The target is a maleylpyruvate isomerase family mycothiol-dependent enzyme from Actinomycetes.

Target sequence: MTTTDVEALYTVERDRFAEDLAGLDDAAWRTPSLCRGWTVRDVCAHLLMPYELGFGSFIVGLAQARFNFDKLADRWARADRRTGAELTRPIAKTSAAGFAVPGAGELAPLAHLAIHSRDVRRPLGLAGRISPEAGRMVHNDLTSGKHSVGEDLLRGLRFQATDADWSRGEGPEVSGDVATLLSALNRRRAAAEDVAGAGADEFRSRLD

Starting binder sequence: MRRRREEIEEEIEEVAEELKPRFEKLAKEFPNLLQAWLSPDKDELNKELQKELSKLDPEERELIKRLESLRKRAREAERE

Predicted structure:
């Protein structure tokens, strides 16, 4: 039962992330994130977008951004006037069921949280590990099928988690903990600096 | 003035509902939609989305033009 399992896993990861956010000072909120051009605060505003942006407003915003999702997401994050402290409570109240992105699949809320929470945690030096089961499920979803990060990144390399029973592919090894691999496979160059193994240099070169 | 803006925003939602079936169909047919949410600087995925939306029929294009006009009016109402 993936829906029930996803909600339980989402809640664990959400609560851990909200606890990290509750400890941040103003300087931390202004720190650049792994998303180019966004601060930690901006990423947290973006995390609320699929929960708070109504469908009609989403369509209008997308049209005004000339159907460029990056531009829409940037406008949303920058238009939000809430401080980081004010964003923490709404984030702590999200649920996987509330994630309103058509066609994104049942794992999308967990993937969205897991990836963007790392965009916050890594620059701040926070460990922020992802539970092994959540990591396995998200990695499987994002390395195969409809939501795959693509063979241009995956082919000919063996990705191996060090803190979960997950691996994918054959070839020179690219290893790291589940959270690091997830961030690196989703093209965060900073996270790719943290992976190890005989395949690590080749993997990093694919992000160029 | 806020009441007028709210009435325009409600109209925006109503017109957007006519586009909803197209976007739901797009979401089912566009395999990398999730990647746009996860990695907002993925230019190729955004280019694919823009290509699908450029195939809108004339009625859908008129709805988008109407939405853009309504949004401009809402911004003007904010300044009043």
């Amino acid at each position: 039962m993936t829906t029930t399992d996803v909600e339980a896993l989402y809640t664990v990861e959400r609560d851990r992330f909200a606890e990290d956010l509750a400890g941040l000072d103003d300087a931390a909120w202004r720190t650049p994130s792994l998303c180019r051009g966004w601060t930690v605060r901006d990423v947290c505003a973006h995390l609320l977008m699929p929960y708070e942006l109504g469908f009609g407003s989403f369509i209008v915003g997308l049209a005004q951004a000339r159907f460029n999702f990056d531009k829409l997401a940037d406008r949303w994050a920058r238009a939000d006037r809430r401080t980081g402290a004010e964003l923490t409570r709404p984030i702590a109240k999200t649920s996987a069921a509330g994630f309103a992105v058509p066609g994104a699949g049942e794992l999308a809320p967990l993937a969205h949280l897991a990836i963007h929470s790392r965009d916050v945690r890594r620059p701040l030096g926070l460990a922020g590990r992802i539970s092994p089961e959540a990591g396995r499920m998200v990695h499987n979803d994002l390395t195969s099928g409809k939501h795959s990060v693509g063979e241009d990144l995956l082919r000919g390399l063996r990705f191996q988690a060090t803190d979960a029973d997950w691996s994918r592919g054959e070839g020179p090894e690219v290893s790291g903990d589940v959270a690091t691999l997830l961030s690196a496979l989703n093209r965060r160059r900073a996270a790719a600096e943290d992976v190890a193994g005989a395949g690590a240099d080749e993997f990093r070169s694919r992000l160029d | 003035m806020r009441r007028r803006r709210e009435e325009i925003e409600e109209e925006i939602e109503e017109v957007a509902e006519e586009l909803k079936p197209r976007f739901e169909k797009l979401a089912k047919e566009f395999p990398n939609l999730l990647q746009a949410w996860l990695s907002p600087d993925k230019d190729e995925l955004n280019k694919e989305l823009q290509k699908e939306l450029s195939k809108l029929d004339p009625e859908e294009r008129e709805l988008i033009k109407r939405l853009e006009s309504l949004r401009k009016r809402a911004r003007e109402a904010e300044r009043e």

All structures and binding outcomes here come from computer predictions of the interface, not from measurements.

## Round 1: E13Q and N32E

Binder Glu13 lies in helix 1 and Asn32 in a loop. Their contacts are unknown because the starting design has no reliable placement on the target. Predicted binding is essentially unchanged. The variant cannot be placed either, and the starting sequence remains the working design.

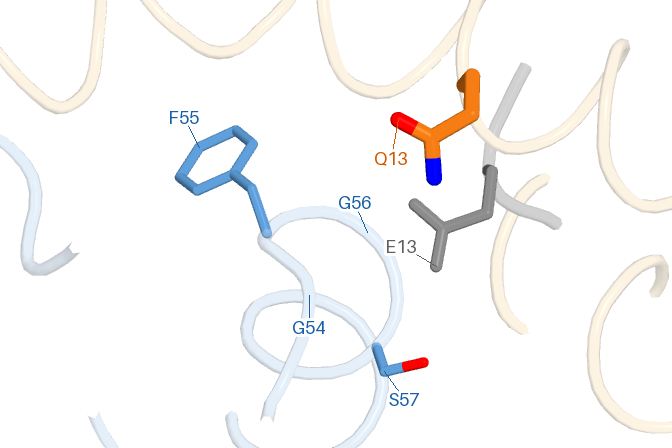
E13Q near target Phe55, Gly56 and Ser57, with the old side chain gray, the new one orange and the target's residues blue. Dashes in these pictures mark polar contacts in a single prediction; a bond that most other predictions lack is treated as absent in the text.

## Round 2: L34I and L67H

Two binder leucines change, in helices 2 and 4, neither with known partners yet. The result is a predicted loss, and both edits are dropped. With the binding mode still uncertain, no contacts explain why.

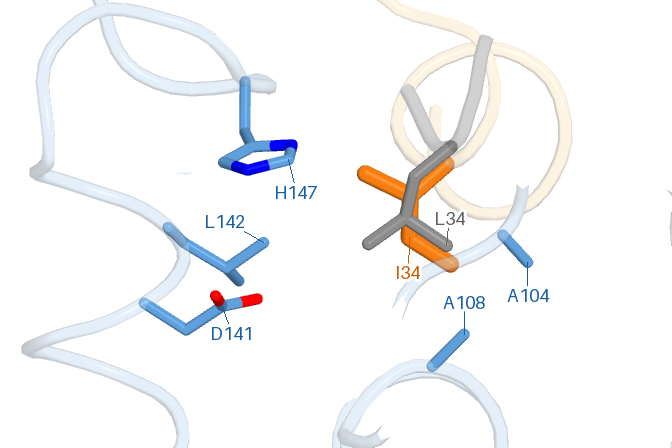
L34I with target Ala104, Ala108, Leu142 and His147.

## Round 3: N46Q

Binder Asn46, in helix 3, also has no established contacts. Lengthening it makes no real difference to predicted binding. Gln46 does hydrogen-bond to the backbone of target Phe69 and rest against Phe69 and Asp70, but the edit is not kept.

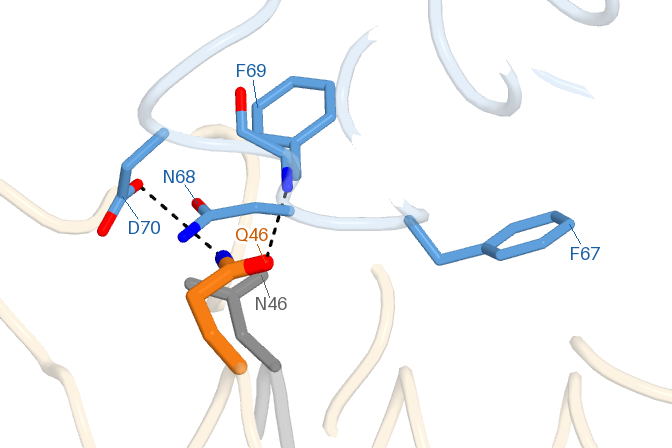
N46Q beside target Phe69 and Asp70.

## Round 4: S39T

Binder Ser39, in the loop after helix 2, has no defined partners. Threonine brings a predicted gain and enters the working design. It only grazes target Asp70, Asn186, Arg187 and Arg188, so direct contacts explain little; its branched side chain may steady the loop.

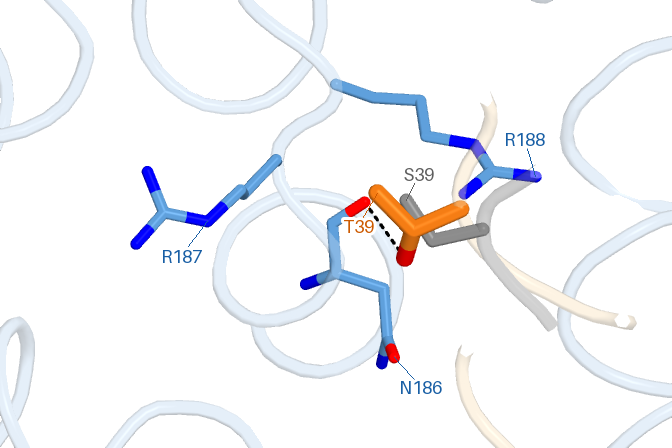
S39T near target Asn186, Arg187 and Arg188.

## Round 5: F23Y

In helix 1, binder Phe23 lies against target Phe55 and Ile59. Predicted binding holds level with tyrosine. The new ring meets target Phe55, Phe58 and Pro102 and hydrogen-bonds to the Pro102 backbone. Either aromatic residue seems to suit this hydrophobic patch, and Phe23 stays.

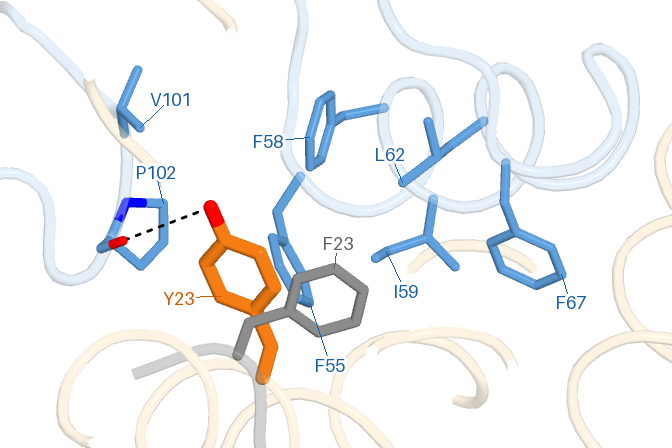
F23Y among target Phe55, Phe58, Ile59 and Pro102.

## Round 6: I12V and E24G

Both edits fall in binder helix 1, where Ile12 covers target Gly56 and Glu24 leans on target Pro102. A predicted loss follows, and neither is retained. The complex becomes uncertain, perhaps because smaller side chains cover less surface or because glycine loosens the helix.

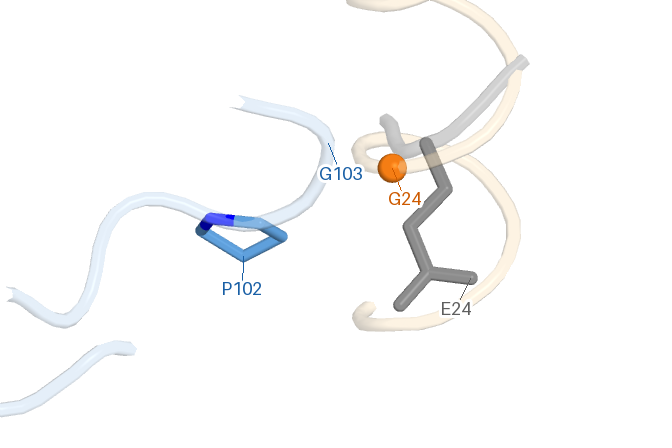
E24G beside target Pro102 and Gly103.

## Round 7: L38I and R71Q

Binder Leu38, in helix 2, contacts target His112, Ile115 and Leu142 and makes a backbone hydrogen bond to Arg188. Binder Arg71, in helix 4, touches target Val60. The prediction scarcely moves, so the working design stands. Ile38 keeps only Ile115 and the backbone bond, while Gln71 still reaches Val60, suggesting some latitude at these positions.

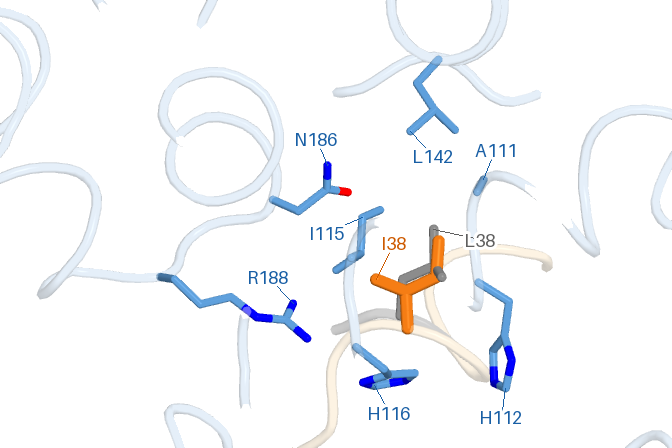
L38I with target His112, Ile115, Leu142 and Arg188.

## Round 8: A16G and L67D

Binder Ala16, in helix 1, sits against target Phe55, and binder Leu67 against target Ile59. The pair produces a large predicted loss and is discarded. No dependable arrangement remains. Charged aspartate is probably a poor neighbor for isoleucine, and glycine may weaken the helix, but their effects cannot be separated.

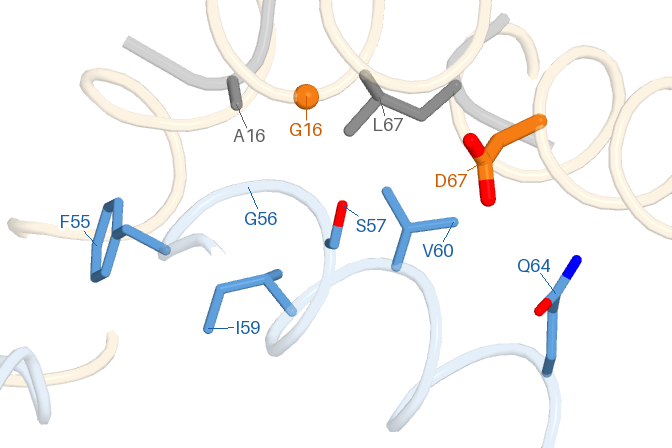
L67D and A16G facing target Phe55, Ile59 and Val60.

## Round 9: P31A and L34A

The binder's loop residue Pro31 touches target His147, and its Leu34 touches target Ala108. The two alanines give a predicted loss and go no further. The binder's position is now unclear, plausibly because the loop is less rigid or helix 2 offers less hydrophobic surface.

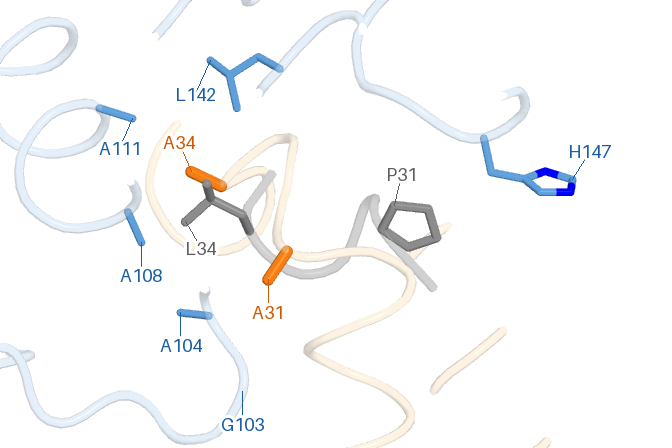
P31A and L34A, overlaid on the earlier pose, near target Ala108 and His147.

## Round 10: L19A and E68N

Binder Leu19, in helix 1, brushes target Phe55 and Ile59, while binder Glu68, in helix 4, rests on target Val60. Shortening both leads to a predicted loss, leaving the working design as it is. The variant has no trustworthy placement; either edit could thin the cover over this nonpolar patch.

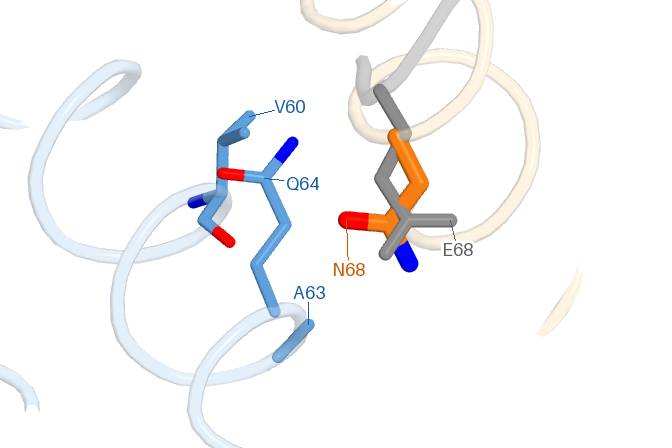
E68N near target Val60, Ala63 and Gln64.

## Round 11: A16W and P40R

Binder Ala16 adjoins target Phe55, and the binder's loop residue Pro40 lightly touches target Asp70 and Arg188. The predicted loss is large, and both edits are set aside. No contacts can be assigned. Tryptophan may be too bulky, or arginine may loosen the loop and repel target Arg188.

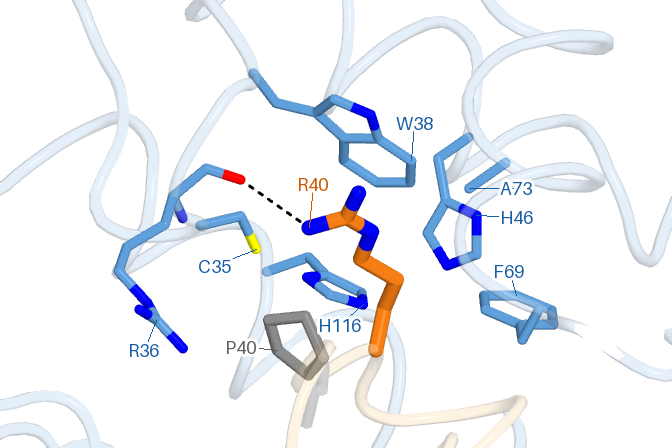
P40R among target Cys35, Trp38, His46 and His116.

## Round 12: F23Y and T39N

Binder Phe23 contacts target Phe55 and Ile59, and binder Thr39 skims target Asp70 and Asn186 through Arg188. Together the edits yield a predicted gain, and both join the working design.

Tyr23 lies against target Phe55, Phe58 and Pro102, and Asn39 hydrogen-bonds to target Arg188. Binder Ala27 and Gln35 add hydrogen bonds to target Lys146 and His147, respectively, although binder Asn46 loses its bond to target Phe69. Since F23Y alone was neutral, the benefit probably comes from the asparagine amide or from the combination.

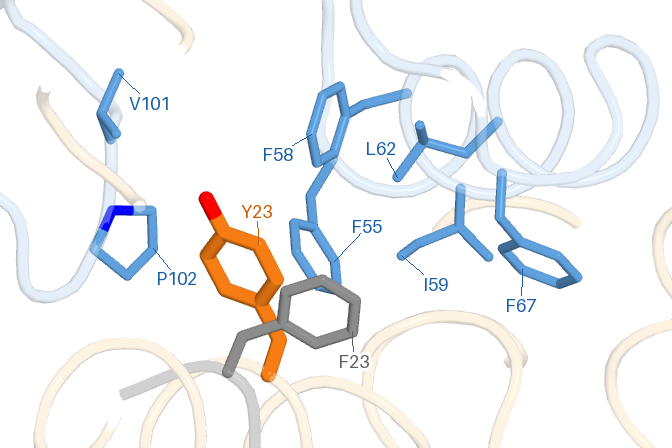
F23Y with target Phe55, Phe58 and Pro102.

## Round 13: I12F

Binder Ile12, which covers target Gly56, becomes phenylalanine. This single edit causes a large predicted loss and is not adopted. The complex can no longer be modelled with confidence, so the ring may fit poorly among its present neighbors.

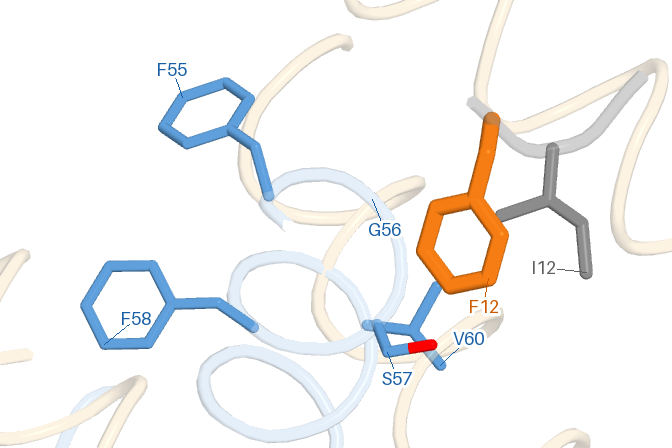
I12F, overlaid on the earlier pose, near target Gly56 and Val60.

## Round 14: E9D and L53F

Binder Glu9, in helix 1, just reaches target Ser57, and binder Leu53, in helix 3, meets target Leu62 and Phe67. The outcome is a predicted loss, so both original residues stay. Asp9 has no lasting contact, while Phe53 keeps the leucine's partners. Elsewhere, binder Pro40 leaves target His46 and His116, and binder Lys42 nears the like-charged target Arg187. This shift may outweigh new backbone bonds to target Asp70.

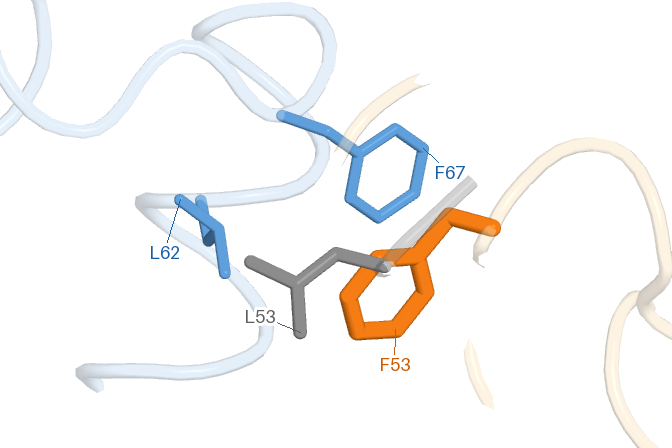
L53F against target Leu62 and Phe67.

## Round 15: I12F and R71H

Binder Ile12 sits over target Gly56, while binder Arg71 now hydrogen-bonds to target Ser57 and touches Val60. The combination delivers a large predicted gain and becomes the working design.

Phe12 spans target Gly56 and Val60, and His71 keeps Val60 without the Ser57 bond. Binder Leu19 settles onto target Phe55 and Ile59, and binder Leu34 adds target Ala104. Because I12F alone was harmful, the shorter histidine may make room for the ring beside Val60. R71H has not been tested alone, so its own share is unknown.

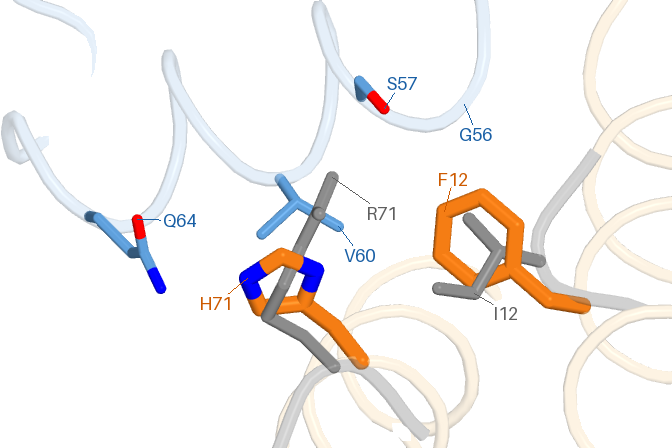
I12F and R71H around target Gly56, Ser57 and Val60.

## Round 16: L34V and A74I

Binder Leu34 contacts target Ala104, Ala108 and His147, whereas binder Ala74, in helix 4, has no regular partner. A predicted loss results, and neither edit carries forward. Val34 retains only Ala104, and Ile74 remains off the interface. Binder Lys28 also loses its backbone bond to target Lys146. Valine's shorter reach is a plausible cause.

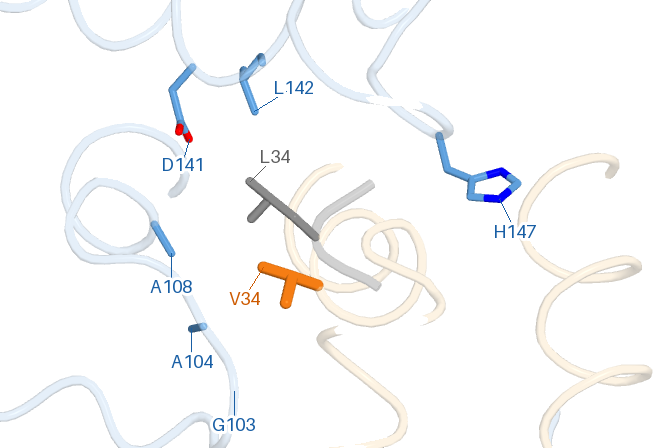
L34V with target Ala104, Ala108 and His147.

## Round 17: L34V

The same binder leucine, set against target Ala104, Ala108 and His147, now changes alone. Again there is a predicted loss, and leucine stays. Val34 holds no consistent contact, and binder Leu38 loses target Leu142. Valine is thus enough to incur a predicted penalty, probably because it is too short and less suited to a helix.

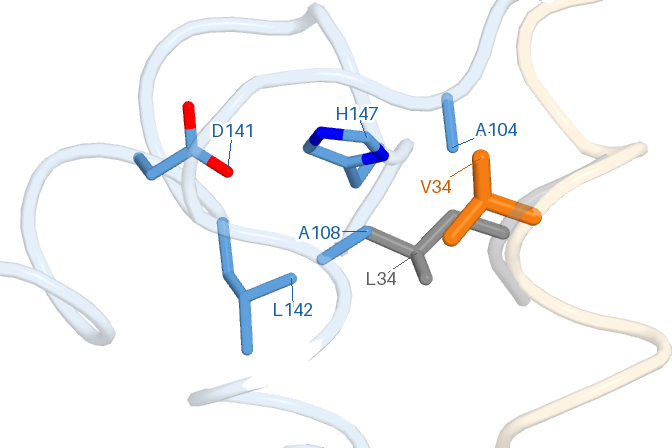
L34V near target Ala104, Ala108, Leu142 and His147.

## Round 18: K20E and K42D

Binder Lys20, in helix 1, lies along target Phe55. The binder's loop residue Lys42 touches target Arg187 and sits near the like-charged Arg188. Reversing both charges brings a large predicted loss, and the lysines remain. The binding mode becomes uncertain. Acidic replacements may sacrifice packing by lysine's long chain, or Asp42 may repel target Asp70.

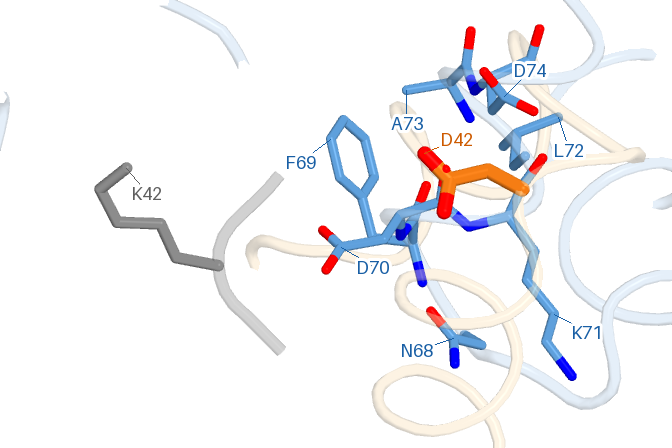
K42D, overlaid on the earlier pose, near target Phe69, Asp70 and Lys71.

## What the target wants

The best design is that of round 15, carrying I12F, F23Y, S39N and R71H. It shows a large predicted gain over the start and has a confidently modelled interface.

Final binder sequence: MRRRREEIEEEFEEVAEELKPRYEKLAKEFPNLLQAWLNPDKDELNKELQKELSKLDPEERELIKRLESLHKRAREAERE

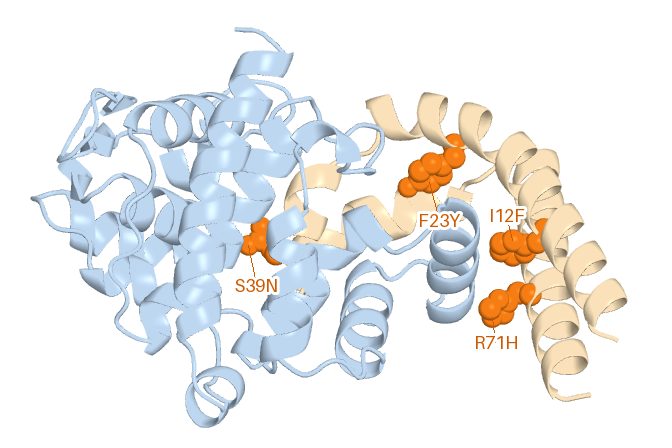
The final complex, with the target pale blue, the binder pale orange and side chains differing from the start as orange spheres.

The predictions favor hydrophobic cover over the target helix bearing Phe55, Ile59 and Val60. Binder Leu19, an aromatic residue at 23, Ile64 and Leu67 supply it, along with Phe12 when paired with His71. Binder Leu53 extends this cover to target Leu62 and Phe67.

On binder helix 2, they favor leucine at 34 and a branched hydrophobic residue at 38. Binder Trp37, never varied, contacts target Met49, Pro50, Phe58, Phe69 and Val101. In the following loop, the preferred design offers Asn39 to target Arg188 and Pro40 to target His46 and His116, while binder Asp43 and Asn46 hydrogen-bond to target Asp70.

The predictions argue against valine at binder position 34 and against Phe12 while Arg71 remains. On the weaker evidence of paired edits, they also discourage glycine or tryptophan at 16, trimming the side chains that contact the target from helix 1, arginine at 40, polar residues at 67, and making both 20 and 42 acidic.